Engineer: The target is a DUF4476 domain-containing protein: MKKVLYTALLLALSFGAKLSAEQVRHRFEVPVHQKIQHPKQAMPDEQAHAILAAMQQKGSDGDKVLVLTAGVKDKGITTKQLTPLLKQFAADPGKLVSAKFAYPYTVDYKQYDKLKDLFADEDSKRELESYVSKHDR

The starting nanobody, numbered sequentially along its chain, is: QLQLVETGGGLVKPGGSLRLSCVVSGFSVGYASMAWVRQAPGKELEWVSSILSLLGLIYYEDSVKGRFTISTDNAKNTLYLQMSSLKPEDTAVYYCARLFLFEPEILYWGQGTQVTVSS

Folding the sequences together gives this model.
């Protein structure tokens, strides 16, 4: 019986893909990985602007992540609405958490590759690209 | 220079407790999906617990739930696993791991620390 704990799409991470031990990094992959059901309707622009304004009141990237994730959870959002929110981050770590969190809530998810251009580090861009590729080919 | 260094393993009797530590350098544990995984002799790697501290997300494998507690100290950039009510079946090498965000895939893991639960 594989891990049932992994099933909460957004924030549930875990899983039981099997790999043998190696002298280099190993990978686990979840054998049961649910396909993301993206929303069909985005939030009103004024709601996205309210999230932006709330983020601008926070002094740290960590607090901005909390505002963004609370605002986007269980709502629809477009990449156009999301871009100004992601631009609020000073560094890639918070931006990457937020971008990967928001992906299942994004209406125009096929445009997600464009968001990689908001990142400074190639590793961040590559991680976002890999995530999108795995979840919605 | 990225490093994950596990300590705190050892030999303990059934019912005992241990606290594992993983000191991290090269990235902030608070923004990362972190996990403890273990491998018993002759068995495959098993996920034990994971945490994404920034979002308050904490998960446990059913067999350790209620006995193990995962946590971070972001100021020290350290991941912990407090283990209590230890059983012989908890005997394994325990690895600190960084997962890809919102994915079960391991990005990095450490050298491991041995935990042996035996009479």
């Amino acid at each position: 019986m594989k891990k049932v704990l992994y099933t909460a799409l957004l924030l549930a991470l875990s899983f039981g893909a099997k790999l043998s031990a190696e002298q280099v990094r190993h990978r686990f992959e979840v054998p049961v990985h649910q396909k993301i059901q993206h929303p069909k309707q985005a939030m009103p622009d004024e709601q996205a602007h309210a999230i932006l304004a709330a983020m601008q009141q926070k002094g740290s990237d960590g607090d901005k992540v909390l505002v963004l994730t609370a605002g986007v959870k269980d709502k629809g959002i477009t990449t156009k609405q999301l871009t100004p929110l992601l631009k609020q981050f000073a560094a890639d770590p918070g931006k990457l958490v937020s971008a990967k969190f928001a992906y299942p809530y994004t209406v125009d998810y096929k445009q997600y590759d464009k968001l990689k251009d908001l990142f400074a580090d190639e590793d961040s861009k590559r991680e976002l690209e890999s995530y999108v590729s795995k979840h919605d080919r | 220079q990225l490093q994950l260094v596990e300590t705190g393993g050892g030999l303990v009797k059934p019912g005992g407790s241990l606290r594992l530590s993983c000191v991290v350098s090269g990235f902030s544990v608070g923004y990362a999906s972190m996990a403890w995984v273990r491998q018993a002799p002759g068995k495959e790697l098993e996920w034990v617990s994971s945490i994404l501290s920034l979002l308050g997300l904490i998960y446990y494998e059913d067999s350790v739930k209620g006995r193990f507690t995962i946590s971070t100290d972001n100021a020290k950039n350290t991941l912990y696993l407090q283990m209590s009510s230890l059983k012989p079946e908890d005997t394994a090498v325990y690895y600190c791991a960084r997962l890809f965000l919102f994915e079960p895939e391991i990005l990095y893991w450490g050298q491991g620390t041995q935990v042996t639960v035996s009479s």

Analyst: All structures and binding outcomes here are computed predictions, not laboratory measurements.

Engineer: Binder Leu55 in CDR2 grazes target Val65, Leu66, Thr69, Val97 and Phe101; binder Tyr108 has no steady contact. How does Leu55Phe with Tyr108Arg bind compared with the start?

Analyst: More weakly, by prediction. Phe55 packs against all those residues except Phe101, and binder Arg98 gains a salt bridge to target Glu127. But the binder shifts, losing packing against target Gly62, Leu96 and Glu127, possibly to accommodate the ring.

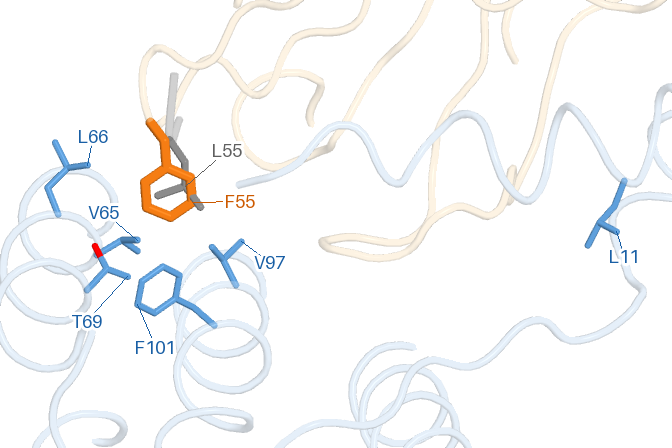
Leu55Phe, with the old side chain gray, the new one orange, and target residues including Val65, Leu66 and Thr69 blue. The close-ups each come from a single predicted structure, whose polar contacts are dashed; the description keeps to bonds found in a majority of the models.

Engineer: Binder Ile106 in CDR3 rests against target Phe28. Does Ile106Gln lose affinity?

Analyst: Yes, a large loss is predicted, with no reliable binding pose. A polar amide probably suits that aromatic ring less well than a hydrophobic side chain does.

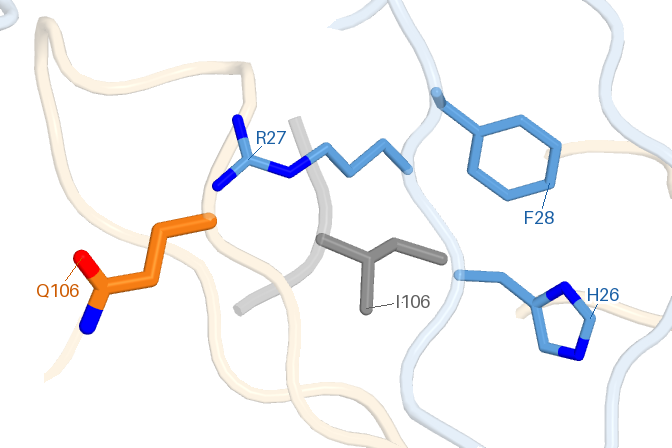
Ile106Gln overlaid on the earlier pose, near target Arg27 and Phe28.

Engineer: Binder Tyr31 in CDR1 touches target Gly62, Pro93 and Gly94, hydrogen-bonding to the Gly62 backbone. Binder Phe100 meets target Glu127, while binder Leu107 has no steady partner. Would Tyr31Ser, Phe100Gly and Leu107Trp together bind weaker or stronger?

Analyst: Much weaker, the prediction says, with no dependable pose. Removing two contacting rings may cost packing, though no single change can be blamed.

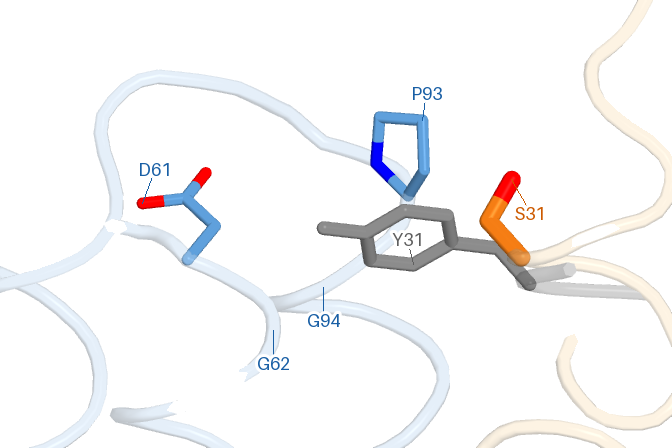
Tyr31Ser overlaid on the earlier pose, near target Gly62, Pro93 and Gly94.

Engineer: Binder Tyr59 brushes target Ala12, binder Phe102 contacts target Leu13, Lys100 and Phe101, and binder Ile106 meets target Phe28. Do Tyr59Leu, Phe102Trp and Ile106Leu compromise recognition?

Analyst: Yes, predicted recognition suffers badly, and the binder's placement is uncertain. The new side chains are still hydrophobic, so size or shape may be the problem.

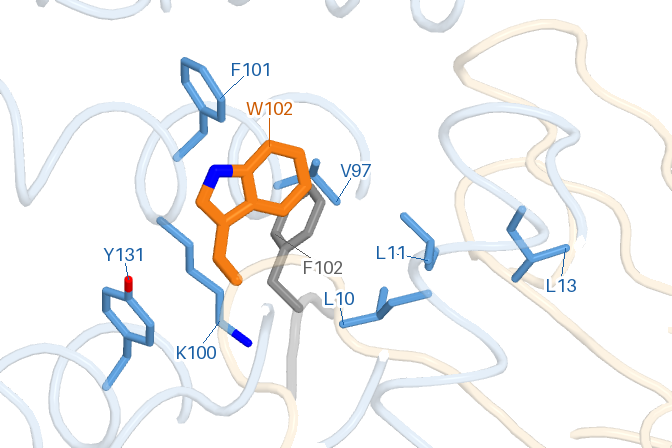
Phe102Trp with target Leu13, Lys100 and Phe101.

Engineer: Binder Glu105 lies against target Arg27 and forms salt bridges with it and Lys134; binder Leu57 has no lasting contact. Would Leu57Ser with Glu105Met be preferred over the running best?

Analyst: No, the running best is expected to bind far better. No clear pose emerges, plausibly because neutral methionine cannot pair with those positive charges, though Leu57Ser may contribute.

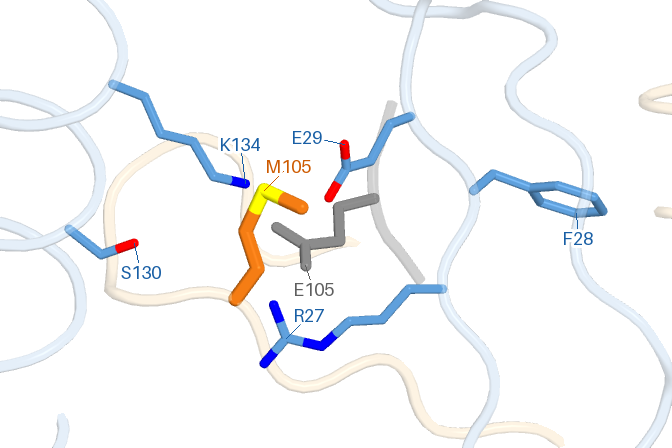
Glu105Met overlaid on the earlier pose, near target Arg27 and Lys134.

Engineer: Binder Leu54 touches target Gly62 and Val65, while binder Tyr31 and Phe100 meet the target's Gly62 patch and Glu127, respectively. How does a variant with Tyr31Phe, Leu54Ile and Phe100Pro compare?

Analyst: It is predicted to bind far more weakly, without a trustworthy pose. Proline may distort CDR3 as well as remove a ring, but its effect isn't isolated.

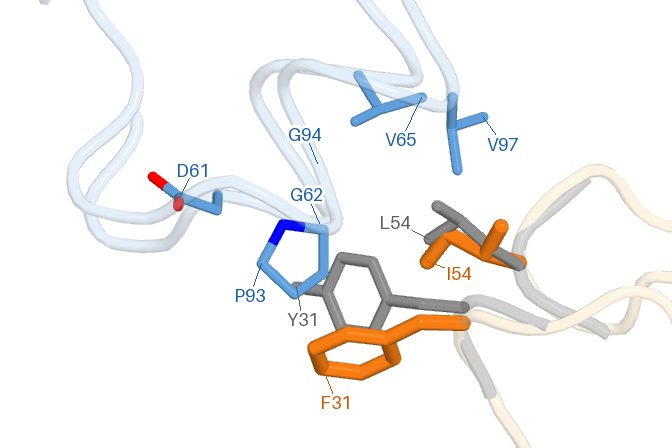
Tyr31Phe and Leu54Ile overlaid on the earlier pose, near target Gly62, Val65 and Pro93.

Engineer: Binder Leu55 skims the patch around target Val65, and binder Pro104 sits against target Val30. Does Leu55Thr with Pro104Asn lose affinity?

Analyst: Yes, computed affinity falls sharply, and the pose is unresolved. Smaller, more polar threonine may suit that largely hydrophobic patch poorly, though the two effects can't be separated here.

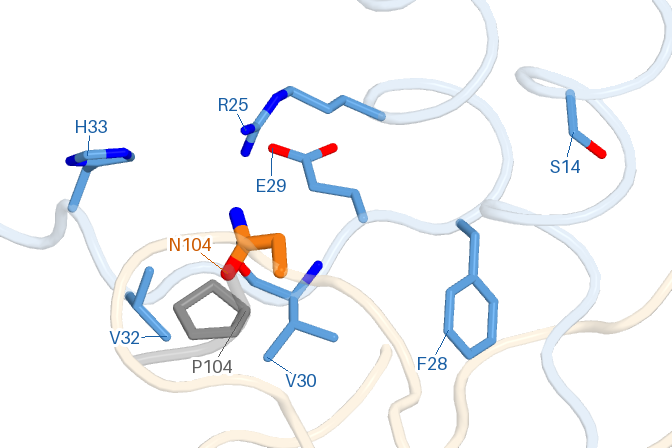
Pro104Asn with target Arg25, Phe28 and Val30.

Engineer: Would Tyr31Phe with Pro104Asn bind weaker or stronger? The old residues provide the hydrogen bond to target Gly62 and the contact with target Val30.

Analyst: Stronger, by prediction, so this becomes the running best. In a shifted pose, Phe31 lacks the hydrogen bond but covers target Asp61, Gly62, Pro93 and Gly94, while Asn104 grazes target Phe28. Ring packing seems to matter more than the hydroxyl. Both changes also appear in much poorer variants, suggesting that their companions matter there.

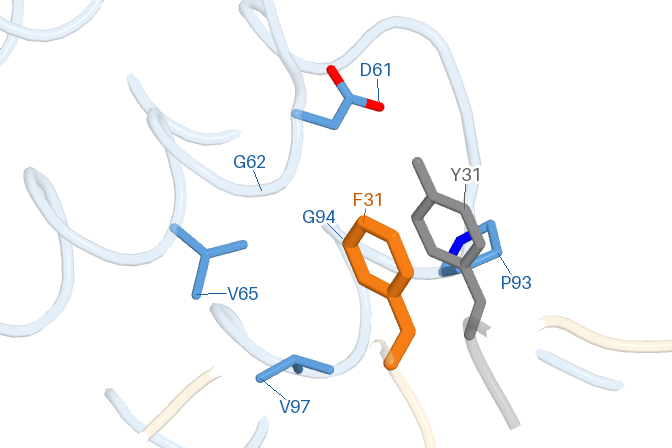
Tyr31Phe with target Asp61, Gly62, Pro93 and Gly94.

Engineer: Binder Leu54 still meets target Gly62 and Val65; binder Tyr59 now has no steady contact. Do Leu54Pro and Tyr59Phe compromise recognition?

Analyst: Yes, severely in the prediction, which yields no reliable pose. Proline may bend CDR2 away from the target helix, although the lost tyrosine hydroxyl could also matter.

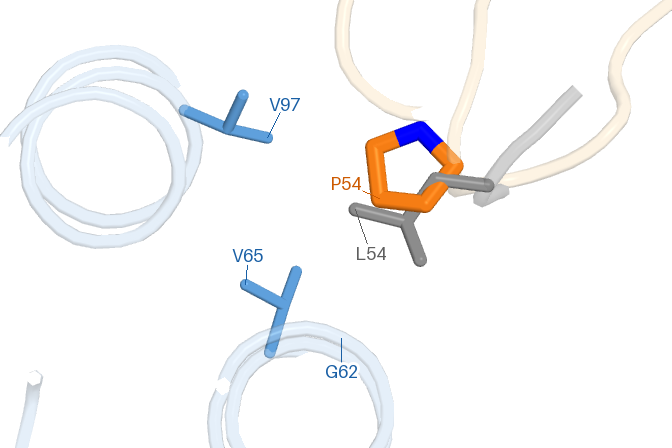
Leu54Pro overlaid on the earlier pose, near target Gly62, Val65 and Val97.

Engineer: Binder Leu101 nestles against target Leu96, Val97 and Lys100, its backbone hydrogen-bonding to Lys100 and Glu127. Binder Phe100 touches target Glu127, and binder Asn104 grazes target Phe28. Would Phe100Gly, Leu101Ile and Asn104Asp be preferred?

Analyst: No, the running best is modelled as binding far better. The variant's placement is uncertain; flexible glycine beside a beta-branched residue might unsettle the hydrogen-bonded backbone.

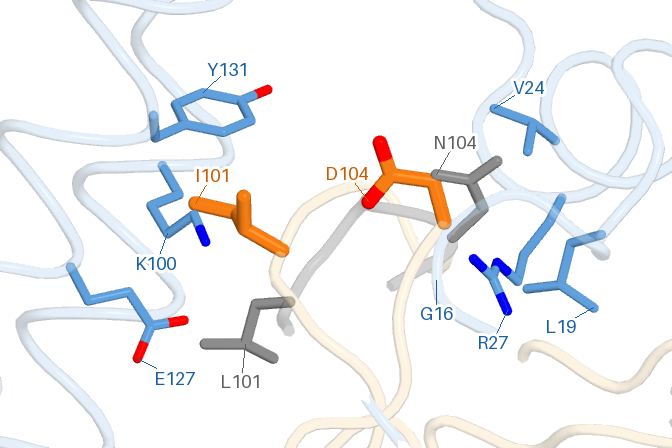
Leu101Ile and Asn104Asp overlaid on the earlier pose, near target Arg27, Lys100 and Glu127.

Engineer: How does Leu54Val alone compare, shortening the side chain that meets target Gly62 and Val65?

Analyst: It is predicted to bind more tightly and is carried forward. Val54 keeps both contacts while the pose shifts, bringing binder Trp47 against target Arg27 and binder Leu55 against target Val65. The smaller residue probably lets its neighbours settle closer.

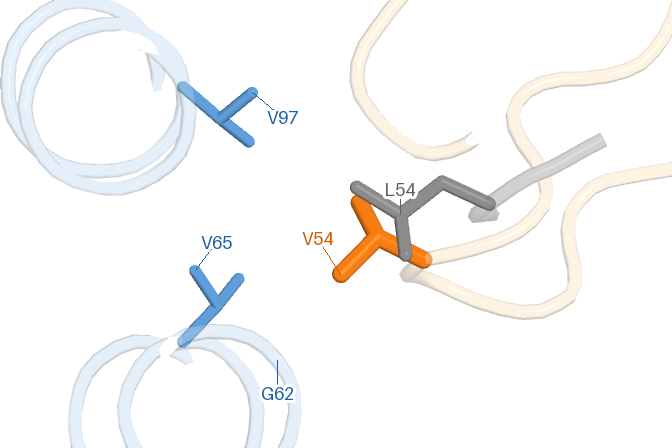
Leu54Val with target Gly62, Val65 and Val97.

Engineer: Binder Glu103 forms salt bridges with target Lys100 and Lys134 and touches Tyr131. Binder Asn104 now contacts target Arg25 and Phe28, hydrogen-bonding to the Arg25 backbone; binder Phe100 still meets target Glu127. Does combining Phe100Pro, Glu103Asp and Asn104Asp lose affinity?

Analyst: Yes, the expected loss is large, with no convincing pose. Asp103 may be too short to reach both lysines, or proline may deform the loop.

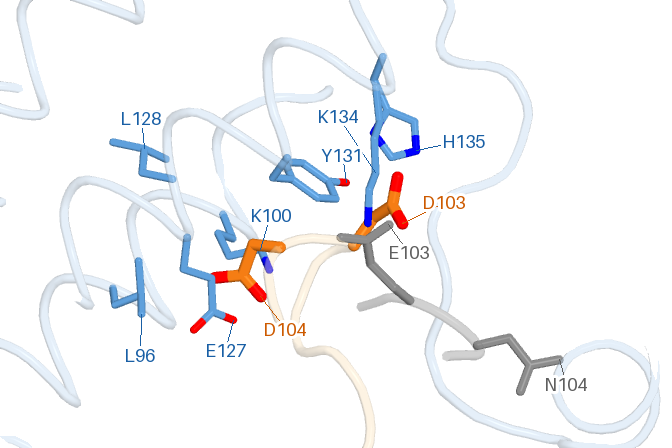
Asn104Asp and Glu103Asp overlaid on the earlier pose, near target Lys100, Tyr131 and Lys134.

Engineer: Binder Phe31 now covers target Asp61, Gly62, Pro93, Gly94 and Val97; binder Leu55 touches target Val65 and Thr69. Would Phe31Asp with Leu55Phe bind weaker or stronger?

Analyst: Far weaker, by prediction, and no pose is dependable. Aspartate probably sacrifices packing and brings a like charge toward target Asp61, while Phe55 may add crowding.

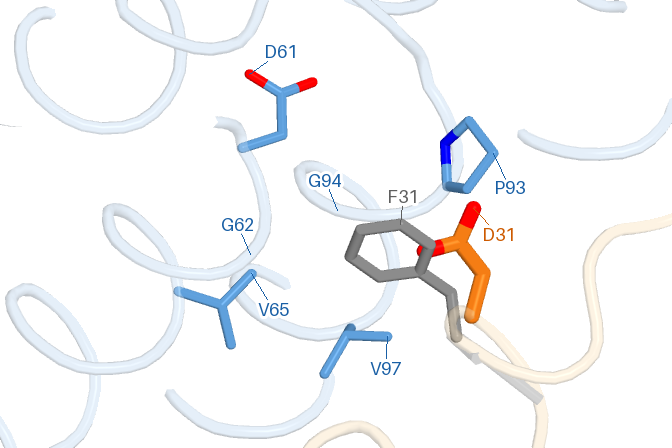
Phe31Asp overlaid on the earlier pose, near target Asp61, Gly62 and Pro93.

Engineer: Binder Leu101 contacts target Leu96, Val97 and Lys100, its backbone now bonding only to Lys100. Does Leu101Tyr compromise recognition?

Analyst: Yes, predicted recognition is poorer. Tyr101 keeps those contacts and adds a backbone hydrogen bond to target Glu127, but the pose shifts: binder Phe31 loses target Val97, and binder Trp47 loses target Arg27. The extra bulk seems to cost packing elsewhere.

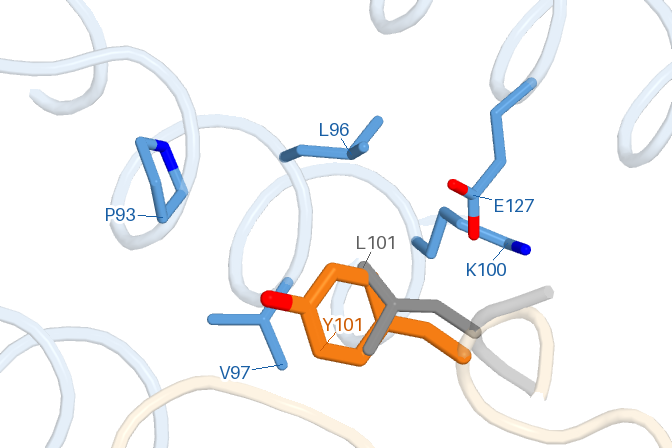
Leu101Tyr with target Leu96, Val97, Lys100 and Glu127.

Engineer: Binder Gly30 and Leu107 lack steady contacts, while Asn104 engages target Arg25 and Phe28. Would Gly30Phe, Asn104Asp and Leu107Ile be preferred?

Analyst: Yes, this variant is predicted to bind better and becomes the running best. With the pose shifted, Phe30 brushes target Gly62, Asp104 rests against target Leu19, and Ile107 has no steady partner. These contacts don't clearly explain the gain.

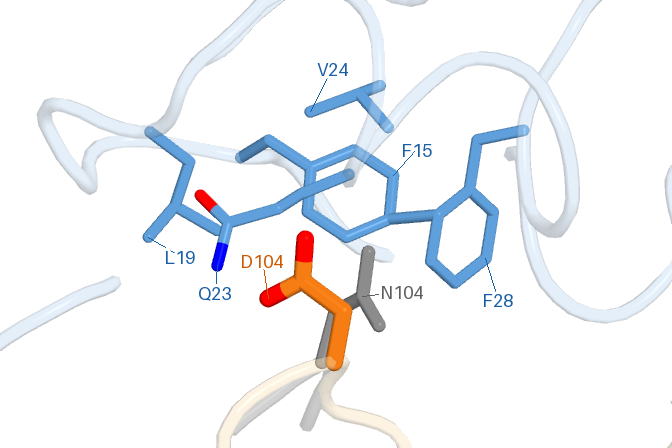
Asn104Asp, with the old binder overlaid on the new pose, near target Leu19, Val24 and Phe28.

Engineer: Binder Phe31 covers the patch around target Gly62 and Pro93; binder Leu101 contacts target Leu96, Val97 and Lys100, with backbone bonds to Lys100 and Glu127. How does Phe31Thr with Leu101Glu compare?

Analyst: Its modelled binding is much weaker. Thr31 retains only target Pro93. Glu101 touches target Val97 and pairs with Lys100, but sits near negatively charged Glu127. As the pose shifts, binder Trp47 and Leu52 gain target Phe28 and Val97, respectively, yet binder Leu55 loses target Val65 and binder Glu103 loses target Lys100 and Tyr131. Lost packing and charge repulsion probably outweigh the gains.

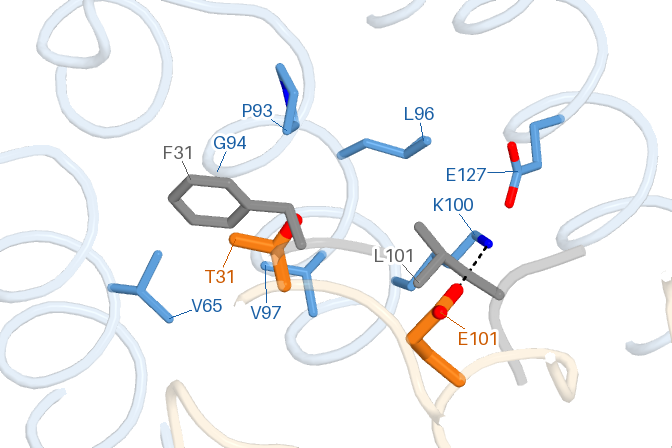
Leu101Glu and Phe31Thr with target Pro93, Val97, Lys100 and Glu127.

Engineer: Which design ranks highest overall?

Analyst: The one carrying Gly30Phe, Tyr31Phe, Leu54Val, Pro104Asp and Leu107Ile, predicted to bind far better than the start through a confidently modelled interface: QLQLVETGGGLVKPGGSLRLSCVVSGFSVFFASMAWVRQAPGKELEWVSSILSVLGLIYYEDSVKGRFTISTDNAKNTLYLQMSSLKPEDTAVYYCARLFLFEDEIIYWGQGTQVTVSS

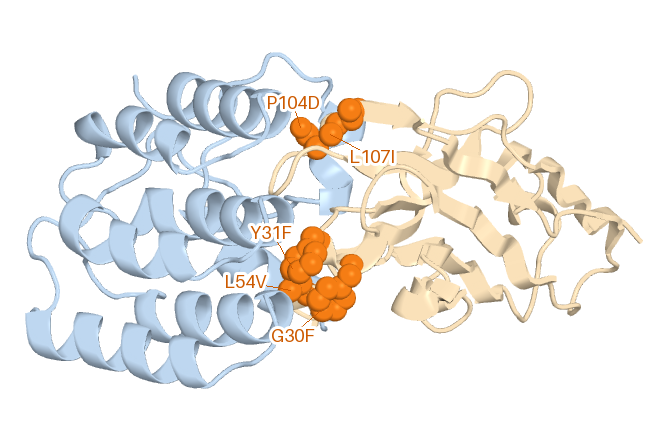
The whole final complex, with the target pale blue, the binder pale orange and side chains that differ from the start as orange spheres.

Engineer: What does this target want from a binder?

Analyst: The predictions favor hydrophobic side chains of fitting size against the target surface around Gly62, Val65, Pro93 and Val97: phenylalanine at binder position 31, compact valine at 54, and leucines at 55 and 101. Only Leu54Val shows its benefit in isolation.

In CDR3, they favor keeping Phe100 against target Glu127, Phe102 against target Lys100 and Phe101, and isoleucine at 106. Binder Glu103 pairs with target Lys100 and Lys134, and binder Glu105 with the latter. Binder position 104 looks more adaptable, changing partners with the pose.

They disfavor tyrosine at binder position 101 and glutamine at 106. On the less direct evidence of combined changes, they also argue against small polar residues at 31, proline at 54, phenylalanine or threonine at 55, glycine or proline at 100, negative charge at 101, and shortening Glu103 or neutralizing Glu105.